User: A tyrosine on one of this target's helices meets the backbone of a nanobody's CDR3 loop. The target is a DNA-binding transcriptional regulator of the MerR family, from Actinomycetes.

Target: MKSTGEMSIGEIAERFGLATHVLRHWESMGLLSPARAEGRWRVYGEGDVYRVAIILRARDAGLSLERIREMVTAQDPAVRAEVLQGQLSELRARLARIQASIDLLECALSCDHDDFTQCAHFQADLAERVSGIGWSAVQ

Starting nanobody: QVQLVESGGGLVQSGDSLRLSCTASGRISSIIIIGWYRQAPGKRRELVADIVFNDRTYYADSVKGRFTISRDNTKDTVYLQMNSLKPEDTAVYYCNANILFDPESYWGKGTQVTVSS

This is the structural model for those sequences.
């Protein structure tokens, strides 16, 4: 039998650089289910360490706690795939917008105009981006 | 789906230093925790130190201040710098990793560290 250290809430919080109230909040949301020693104290084992690491990794990828809860509590692997695919699509869309912004700035930097806002290439490129984004969110 | 290879063990004197290396291969981008366990003769395997994907580190009380874990992502290698070694540090040191969505952990074959008085 190989040792698996049991941890208090303070110990696991320190291990991950979290405040203890964050772990209590995650438990209240159903993201964690630590055991209880003698019916009183939360006890965290290897499985809990793994679960905390998954939650942190998913947060780093931009998933909300609610989507993470759906993913980690689901019995059906298809639910996990759907959550991950949704986030992947969102990140790809964001990447495309970032690339478009880079292209715009490179265009502006290559312009010989004293005032780049008067550059025909810059104005044309800006008009295309505004048209593609749409103005419905303004008003 | 991860392979771990340890190196750097050996026989040293009390007070000496050693650096262990664990080189990972395979699906290394899925590693969420990687670190070091040790097992002395007649004792249970115990966690020594680990490092999380976000570079947060953890140390057992018995090694705090003496051991340092670090990661070099350009070499897919995790290091354990062991300073001020004591005879009670004598053990087989194992690299261990957990990967995303795999409940099984992955182990290296171990490297022997022997500290003579």
């Amino acid at each position: 039998m190989k040792s698996t250290g049991e941890m208090s809430i303070g110990e696991i919080a320190e291990r991950f650089g979290l405040a203890t109230h964050v772990l209590r909040h995650w438990e209240s949301m159903g993201l964690l289910s630590p055991a209880r020693a003698e019916g009183r104290w939360r006890v965290y084992g290897e499985g809990d360490v793994y679960r905390v690491a998954i939650i942190l990794r998913a947060r780093d990828a931009g998933l909300s706690l609610e989507r993470i809860r759906e993913m980690v509590t689901a019995q059906d692997p298809a639910v996990r795939a759907e959550v991950l695919q949704g986030q992947l699509s969102e990140l790809r869309a964001r990447l495309a917008r970032i690339q478009a912004s880079i292209d715009l700035l490179e265009c502006a930097l290559s312009c010989d105009h004293d005032d780049f806002t008067q550059c025909a290439h810059f104005q044309a490129d800006l008009a295309e981006r505004v048209s593609g984004i749409g103005w419905s969110a303004v008003q | 789906q991860v392979q771990l290879v340890e190196s750097g063990g050996g026989l040293v004197q009390s007070g000496d230093s050693l650096r262990l290396s664990c080189t990972a291969s395979g699906r290394i981008s899925s590693i969420i925790i990687i670190g070091w366990y040790r097992q002395a003769p007649g004792k249970r395997r115990e966690l020594v130190a680990d490092i999380v994907f976000n570079d947060r580190t953890y140390y057992a009380d018995s090694v705090k201040g003496r051991f340092t874990i670090s990661r070099d992502n350009t070499k897919d290698t995790v290091y354990l710098q062991m300073n001020s070694l004591k005879p009670e540090d004598t053990a087989v040191y194992y690299c261990n990793a957990n990967i995303l969505f795999d409940p099984e952990s992955y182990w290296g074959k171990g490297t022997q560290v022997t500290v003579s008085s």

What surrounds that tyrosine?

Expert: Beside the target's Tyr50 lie Ala53 and Ile54, while its Arg15 and Phe16 face CDR2. All structures and outcomes here are computed predictions, not measurements. Numbering runs sequentially along each chain, with no antibody scheme. Changes are always in the nanobody, and each mutant is compared with the parent, the best design so far.

User: Ile33 in CDR1 rests on the target's Ala53, and Phe53 in CDR2 on its Leu56, Arg57 and Asp60. Is I33Y/F53Y predicted to bind less well than the parent?

Expert: Yes, much weaker binding is predicted, and no reliable pose emerges. Either tyrosine might crowd the interface.

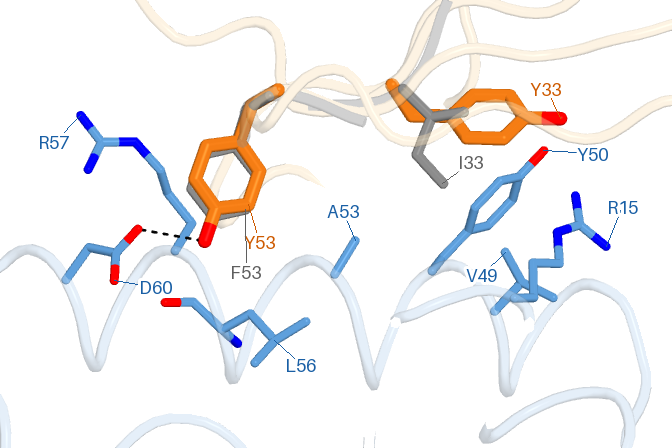
I33Y/F53Y near target Ala53, Leu56 and Arg57, with old side chains gray, new ones orange and target residues blue. The close-ups each come from a single predicted structure, whose polar contacts are dashed; the text goes by what most predictions agree on, which may be fewer bonds.

User: Tyr58 lies against the target's Arg15. Phe101 touches its Met71 and Leu84, and hydrogen-bonds through the backbone to Tyr50. Is Y58D/F101Y harmful or helpful?

Expert: Very harmful, the prediction suggests. With no trustworthy pose, the contacts cannot show which change is responsible.

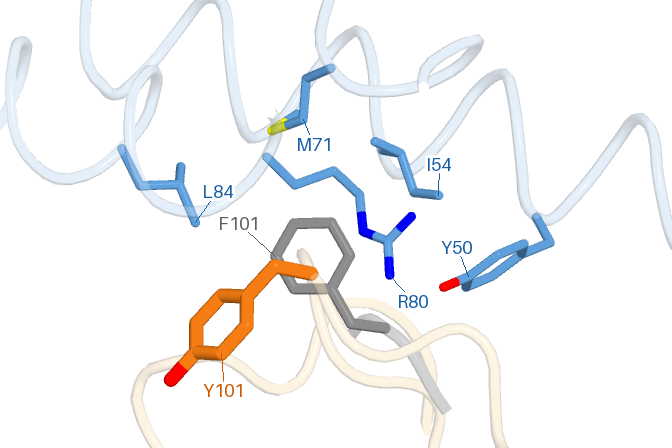
F101Y with target Tyr50, Met71 and Leu84.

User: Does F53M, replacing the ring on the target's Leu56, Arg57 and Asp60, leave predicted binding unchanged?

Expert: No, predicted binding goes down, and the pose becomes uncertain. Flexible methionine probably covers that helix less well than a flat ring.

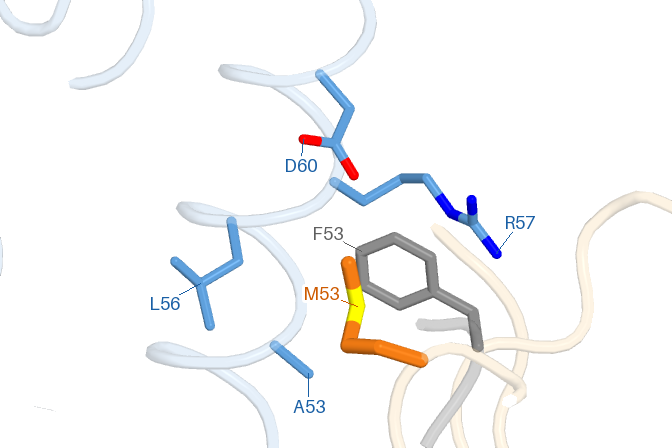
F53M with target Leu56, Arg57 and Asp60.

User: Y58T shortens the side chain on the target's Arg15. Is this mutant expected to bind less well?

Expert: Yes, weaker binding is predicted. Thr58 only grazes Arg15, and that lost packing is the likely cost.

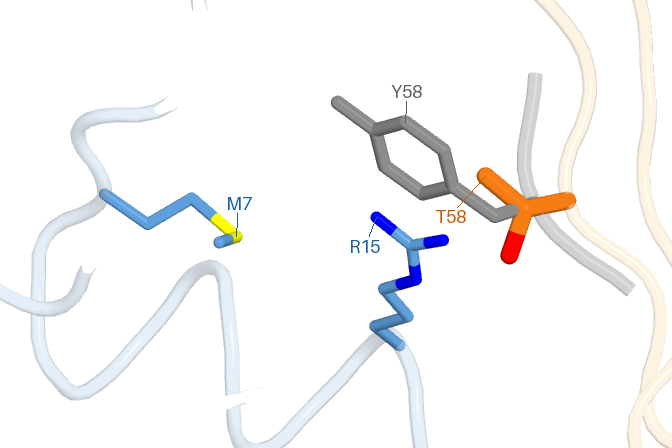
Y58T with target Met7 and Arg15.

User: Ile32 sits on the target's Tyr50 and Ala53, and Tyr58 on its Arg15. Does I32M/Y58D hurt or help?

Expert: It hurts badly in the model, leaving no dependable pose. Both mutants carrying Asp58 fare poorly, which casts suspicion on it without isolating it.

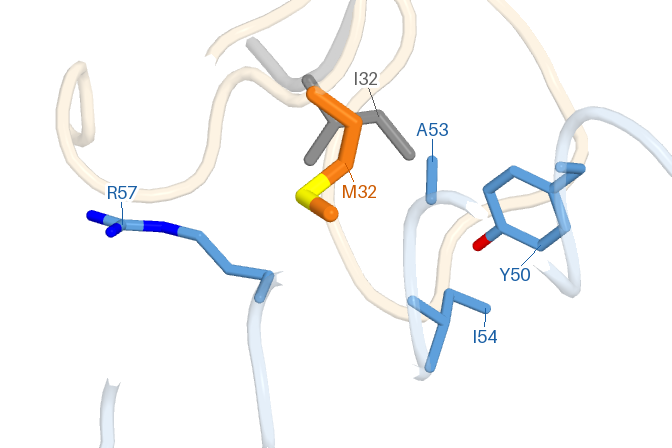
I32M with target Tyr50, Ala53, Ile54 and Arg57.

User: Asn98 in CDR3 has no steady contact with the target. Does N98Y leave predicted binding as it is?

Expert: No, predicted binding goes up, and this becomes the parent. Tyr98 packs against the target's Tyr50, probably adding buried surface. Elsewhere, the nanobody's Leu47 reaches Arg15, its Tyr58 touches Glu14, and its Lys64 forms a salt bridge with Glu14.

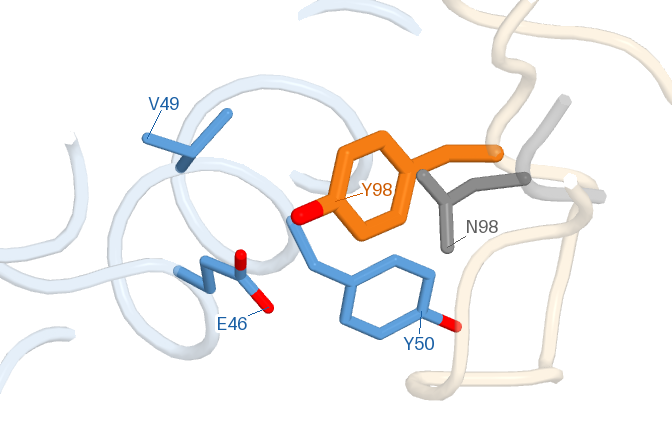
N98Y with target Glu46, Val49 and Tyr50.

User: Tyr98 and the backbone of Asp102 both meet the target's Tyr50. Is Y98H/D102F predicted to bind less well than the parent?

Expert: Yes, a decline is predicted. Phe102 keeps the backbone bond, but His98 merely brushes Glu46 and Tyr50, and some contacts around target residues 14 to 16 disappear. The smaller ring may be responsible, though Phe102 could contribute.

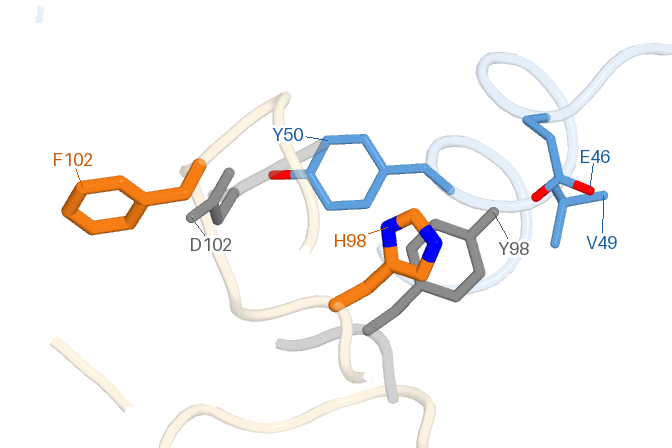
Y98H/D102F with target Glu46, Val49 and Tyr50.

User: The nanobody's Asp50 forms a salt bridge with Arg15, and its Phe53 covers Leu56, Arg57 and Asp60. Is D50G/F53Q harmful or helpful?

Expert: Severely harmful, by prediction, with no credible pose. Removing a charge pair and a ring together plausibly loosens both patches.

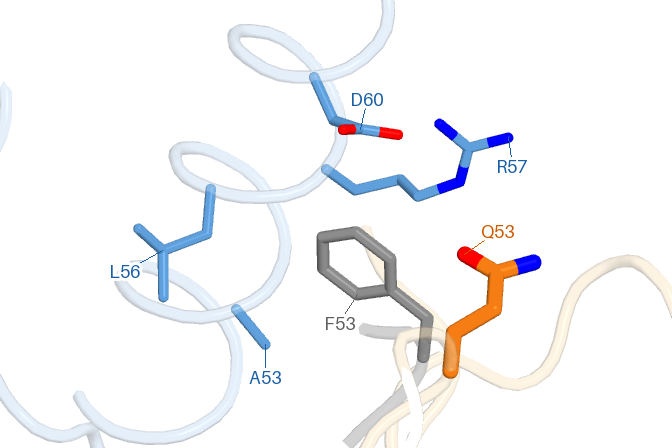
F53Q laid onto the parent's pose, with target Leu56, Arg57 and Asp60.

User: Leu100 touches the target's Ile54. Phe101 bonds to its Tyr50 and packs against Met71, Arg80 and Leu84. Does L100I/F101Y leave predicted binding unchanged?

Expert: Yes, predicted binding is about the same, so the parent stays. Tyr101 makes only a faint contact with Tyr50, and Asp102 loses its backbone bond there. Ile100 gains one, which may compensate, but the contacts don't fully explain the result.

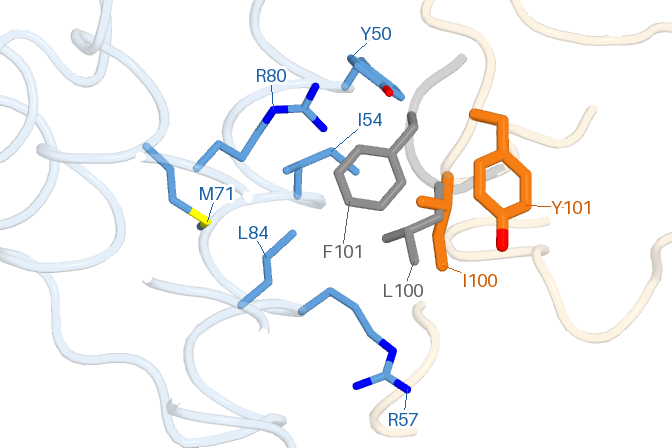
L100I/F101Y with target Tyr50, Ile54, Met71 and Leu84.

User: F101W/E104K replaces that same phenylalanine and a glutamate with no steady target contact. Is this mutant expected to bind less well?

Expert: No, better binding is predicted, and both changes carry forward. Trp101 keeps the old contacts and adds the target's Ile54, while Tyr98 gains Val49. Lys104 makes no lasting contact, so the larger ring filling a mostly hydrophobic patch is the likelier cause, although neither change is isolated.

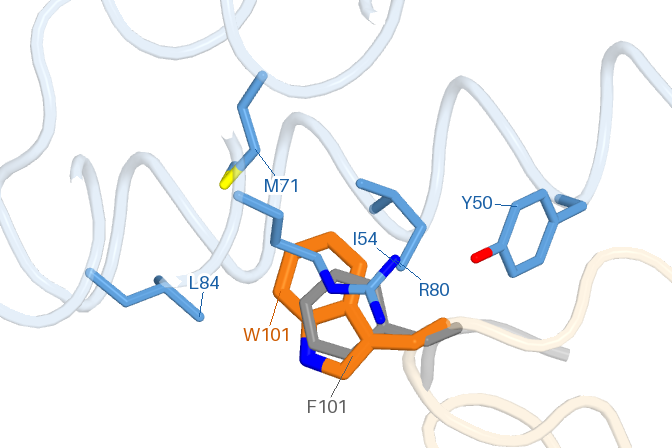
F101W with target Tyr50, Ile54, Met71, Arg80 and Leu84.

User: Ile99 only skims the target's Tyr50. Is I99V harmful or helpful?

Expert: Neither, by prediction, and the parent stays. Val99 skims it too, so the missing methyl group probably contributes little.

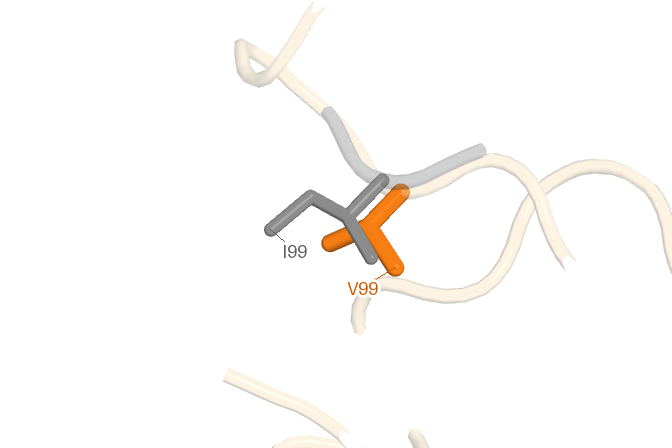
I99V, with no target residue close enough to draw.

User: Val52 lightly touches the target's Phe16, and Leu100 its Tyr50, Ile54 and Arg57. Does V52L/L100A leave predicted binding unchanged?

Expert: No, predicted binding rises, making this the parent. Leu52 packs properly against Phe16, while Ala100 remains marginal. The nanobody's Ile33 loses Ala53, and its Tyr37 loses Thr4. Leucine's longer reach may explain the gain, but alanine could share the credit.

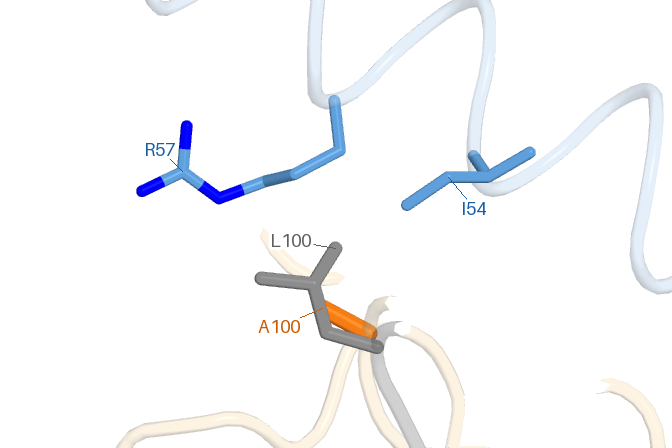
L100A with target Ile54 and Arg57.

User: Arg56 bonds to the backbone of the target's Glu14 and lies on Phe16 and Gly17. Tyr98 bonds to the backbone of its Glu46 and covers Val49 and Tyr50. Is R56H/Y98Q predicted to bind less well than the parent?

Expert: Yes, weaker binding is predicted. His56 keeps its packing and adds backbone bonds to Arg15 and Gly17, but Gln98 hardly reaches Val49 or Tyr50, and the nanobody's Tyr37 loses a hydrogen bond to Arg15. As with His98, the missing tyrosine is a plausible cause.

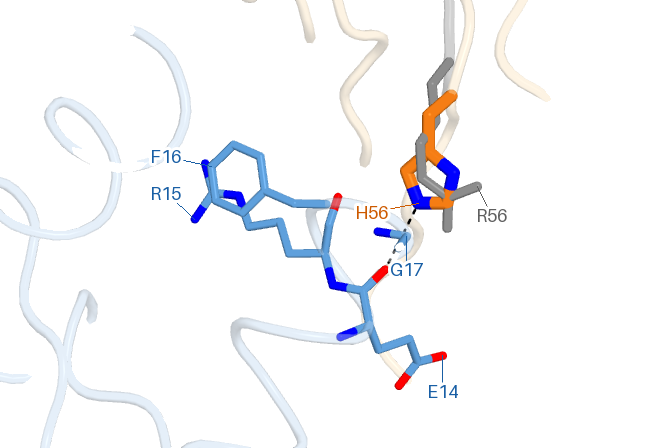
R56H with target Glu14, Arg15, Phe16 and Gly17.

User: Leu52 touches the target's Phe16. Trp101 bonds to its Tyr50 and covers Ile54, Met71 and Leu84. Does L52Y/W101L hurt or help?

Expert: It hurts, according to the model. Tyr52 keeps Phe16 and bonds to the backbone of Arg15, but Leu101 retains only the Tyr50 bond. Ile32 also slips off Tyr50. Uncovering the hydrophobic patch may contribute, though Tyr52 could also disturb the fit.

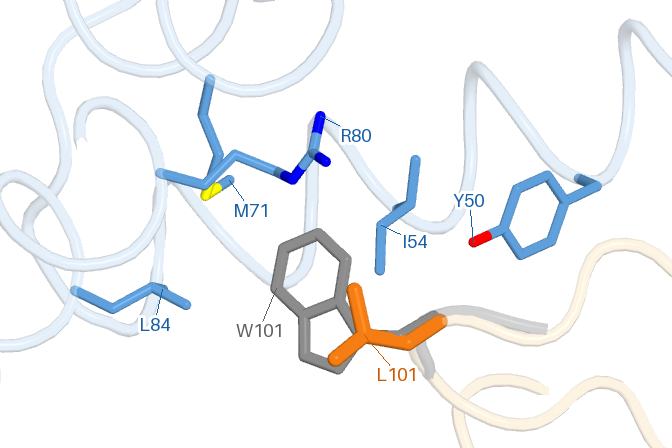
W101L with target Tyr50, Ile54, Met71 and Leu84.

User: Ile33 now rests on the target's Phe16, and Tyr58 on its Glu14 and Arg15. Does I33L/Y58N leave predicted binding unchanged?

Expert: Yes, predicted binding is comparable, and the parent stays. Leu33 keeps Phe16. Asn58 gives up Glu14 but, unlike Thr58, still packs against Arg15, which may be what matters.

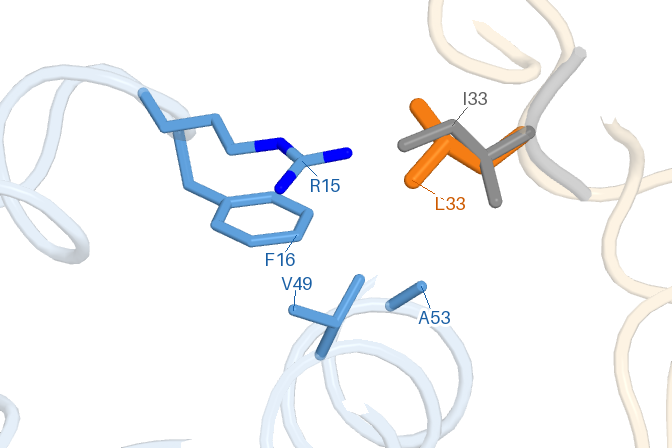
I33L with target Arg15, Phe16, Val49 and Ala53.

User: Which design comes out best?

Expert: The best carries V52L/N98Y/L100A/F101W/E104K. Its predicted binding is far better than the starting nanobody's, and its modelled interface is confident.

Best design: QVQLVESGGGLVQSGDSLRLSCTASGRISSIIIIGWYRQAPGKRRELVADILFNDRTYYADSVKGRFTISRDNTKDTVYLQMNSLKPEDTAVYYCNAYIAWDPKSYWGKGTQVTVSS

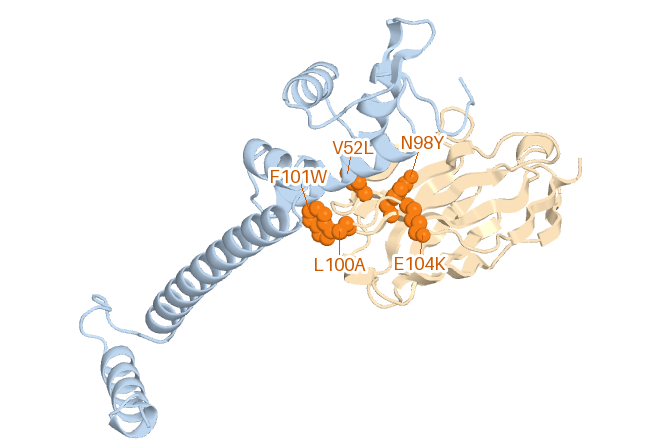
The final complex, with the target pale blue, the nanobody pale orange and changed side chains as orange spheres.

User: What does this target want from a binder?

Expert: The predictions favor surrounding the target's Tyr50 with Ile32, Tyr98 and CDR3 backbone hydrogen bonds, while Trp101 covers its Ile54, Met71 and Leu84. They favor phenylalanine at nanobody position 53, against Leu56, Arg57 and Asp60, and aliphatic side chains at 33 and 52, against Phe16. The target's Arg15 seems best served by keeping Asp50's salt bridge and a side chain at 58 that packs against it. Positions 99 and 100 appear to tolerate smaller residues.

The predictions disfavor methionine at 53 and threonine at 58. Less certainly, since these come only in pairs, they disfavor aspartate at 58, smaller residues at 98 and leucine at 101.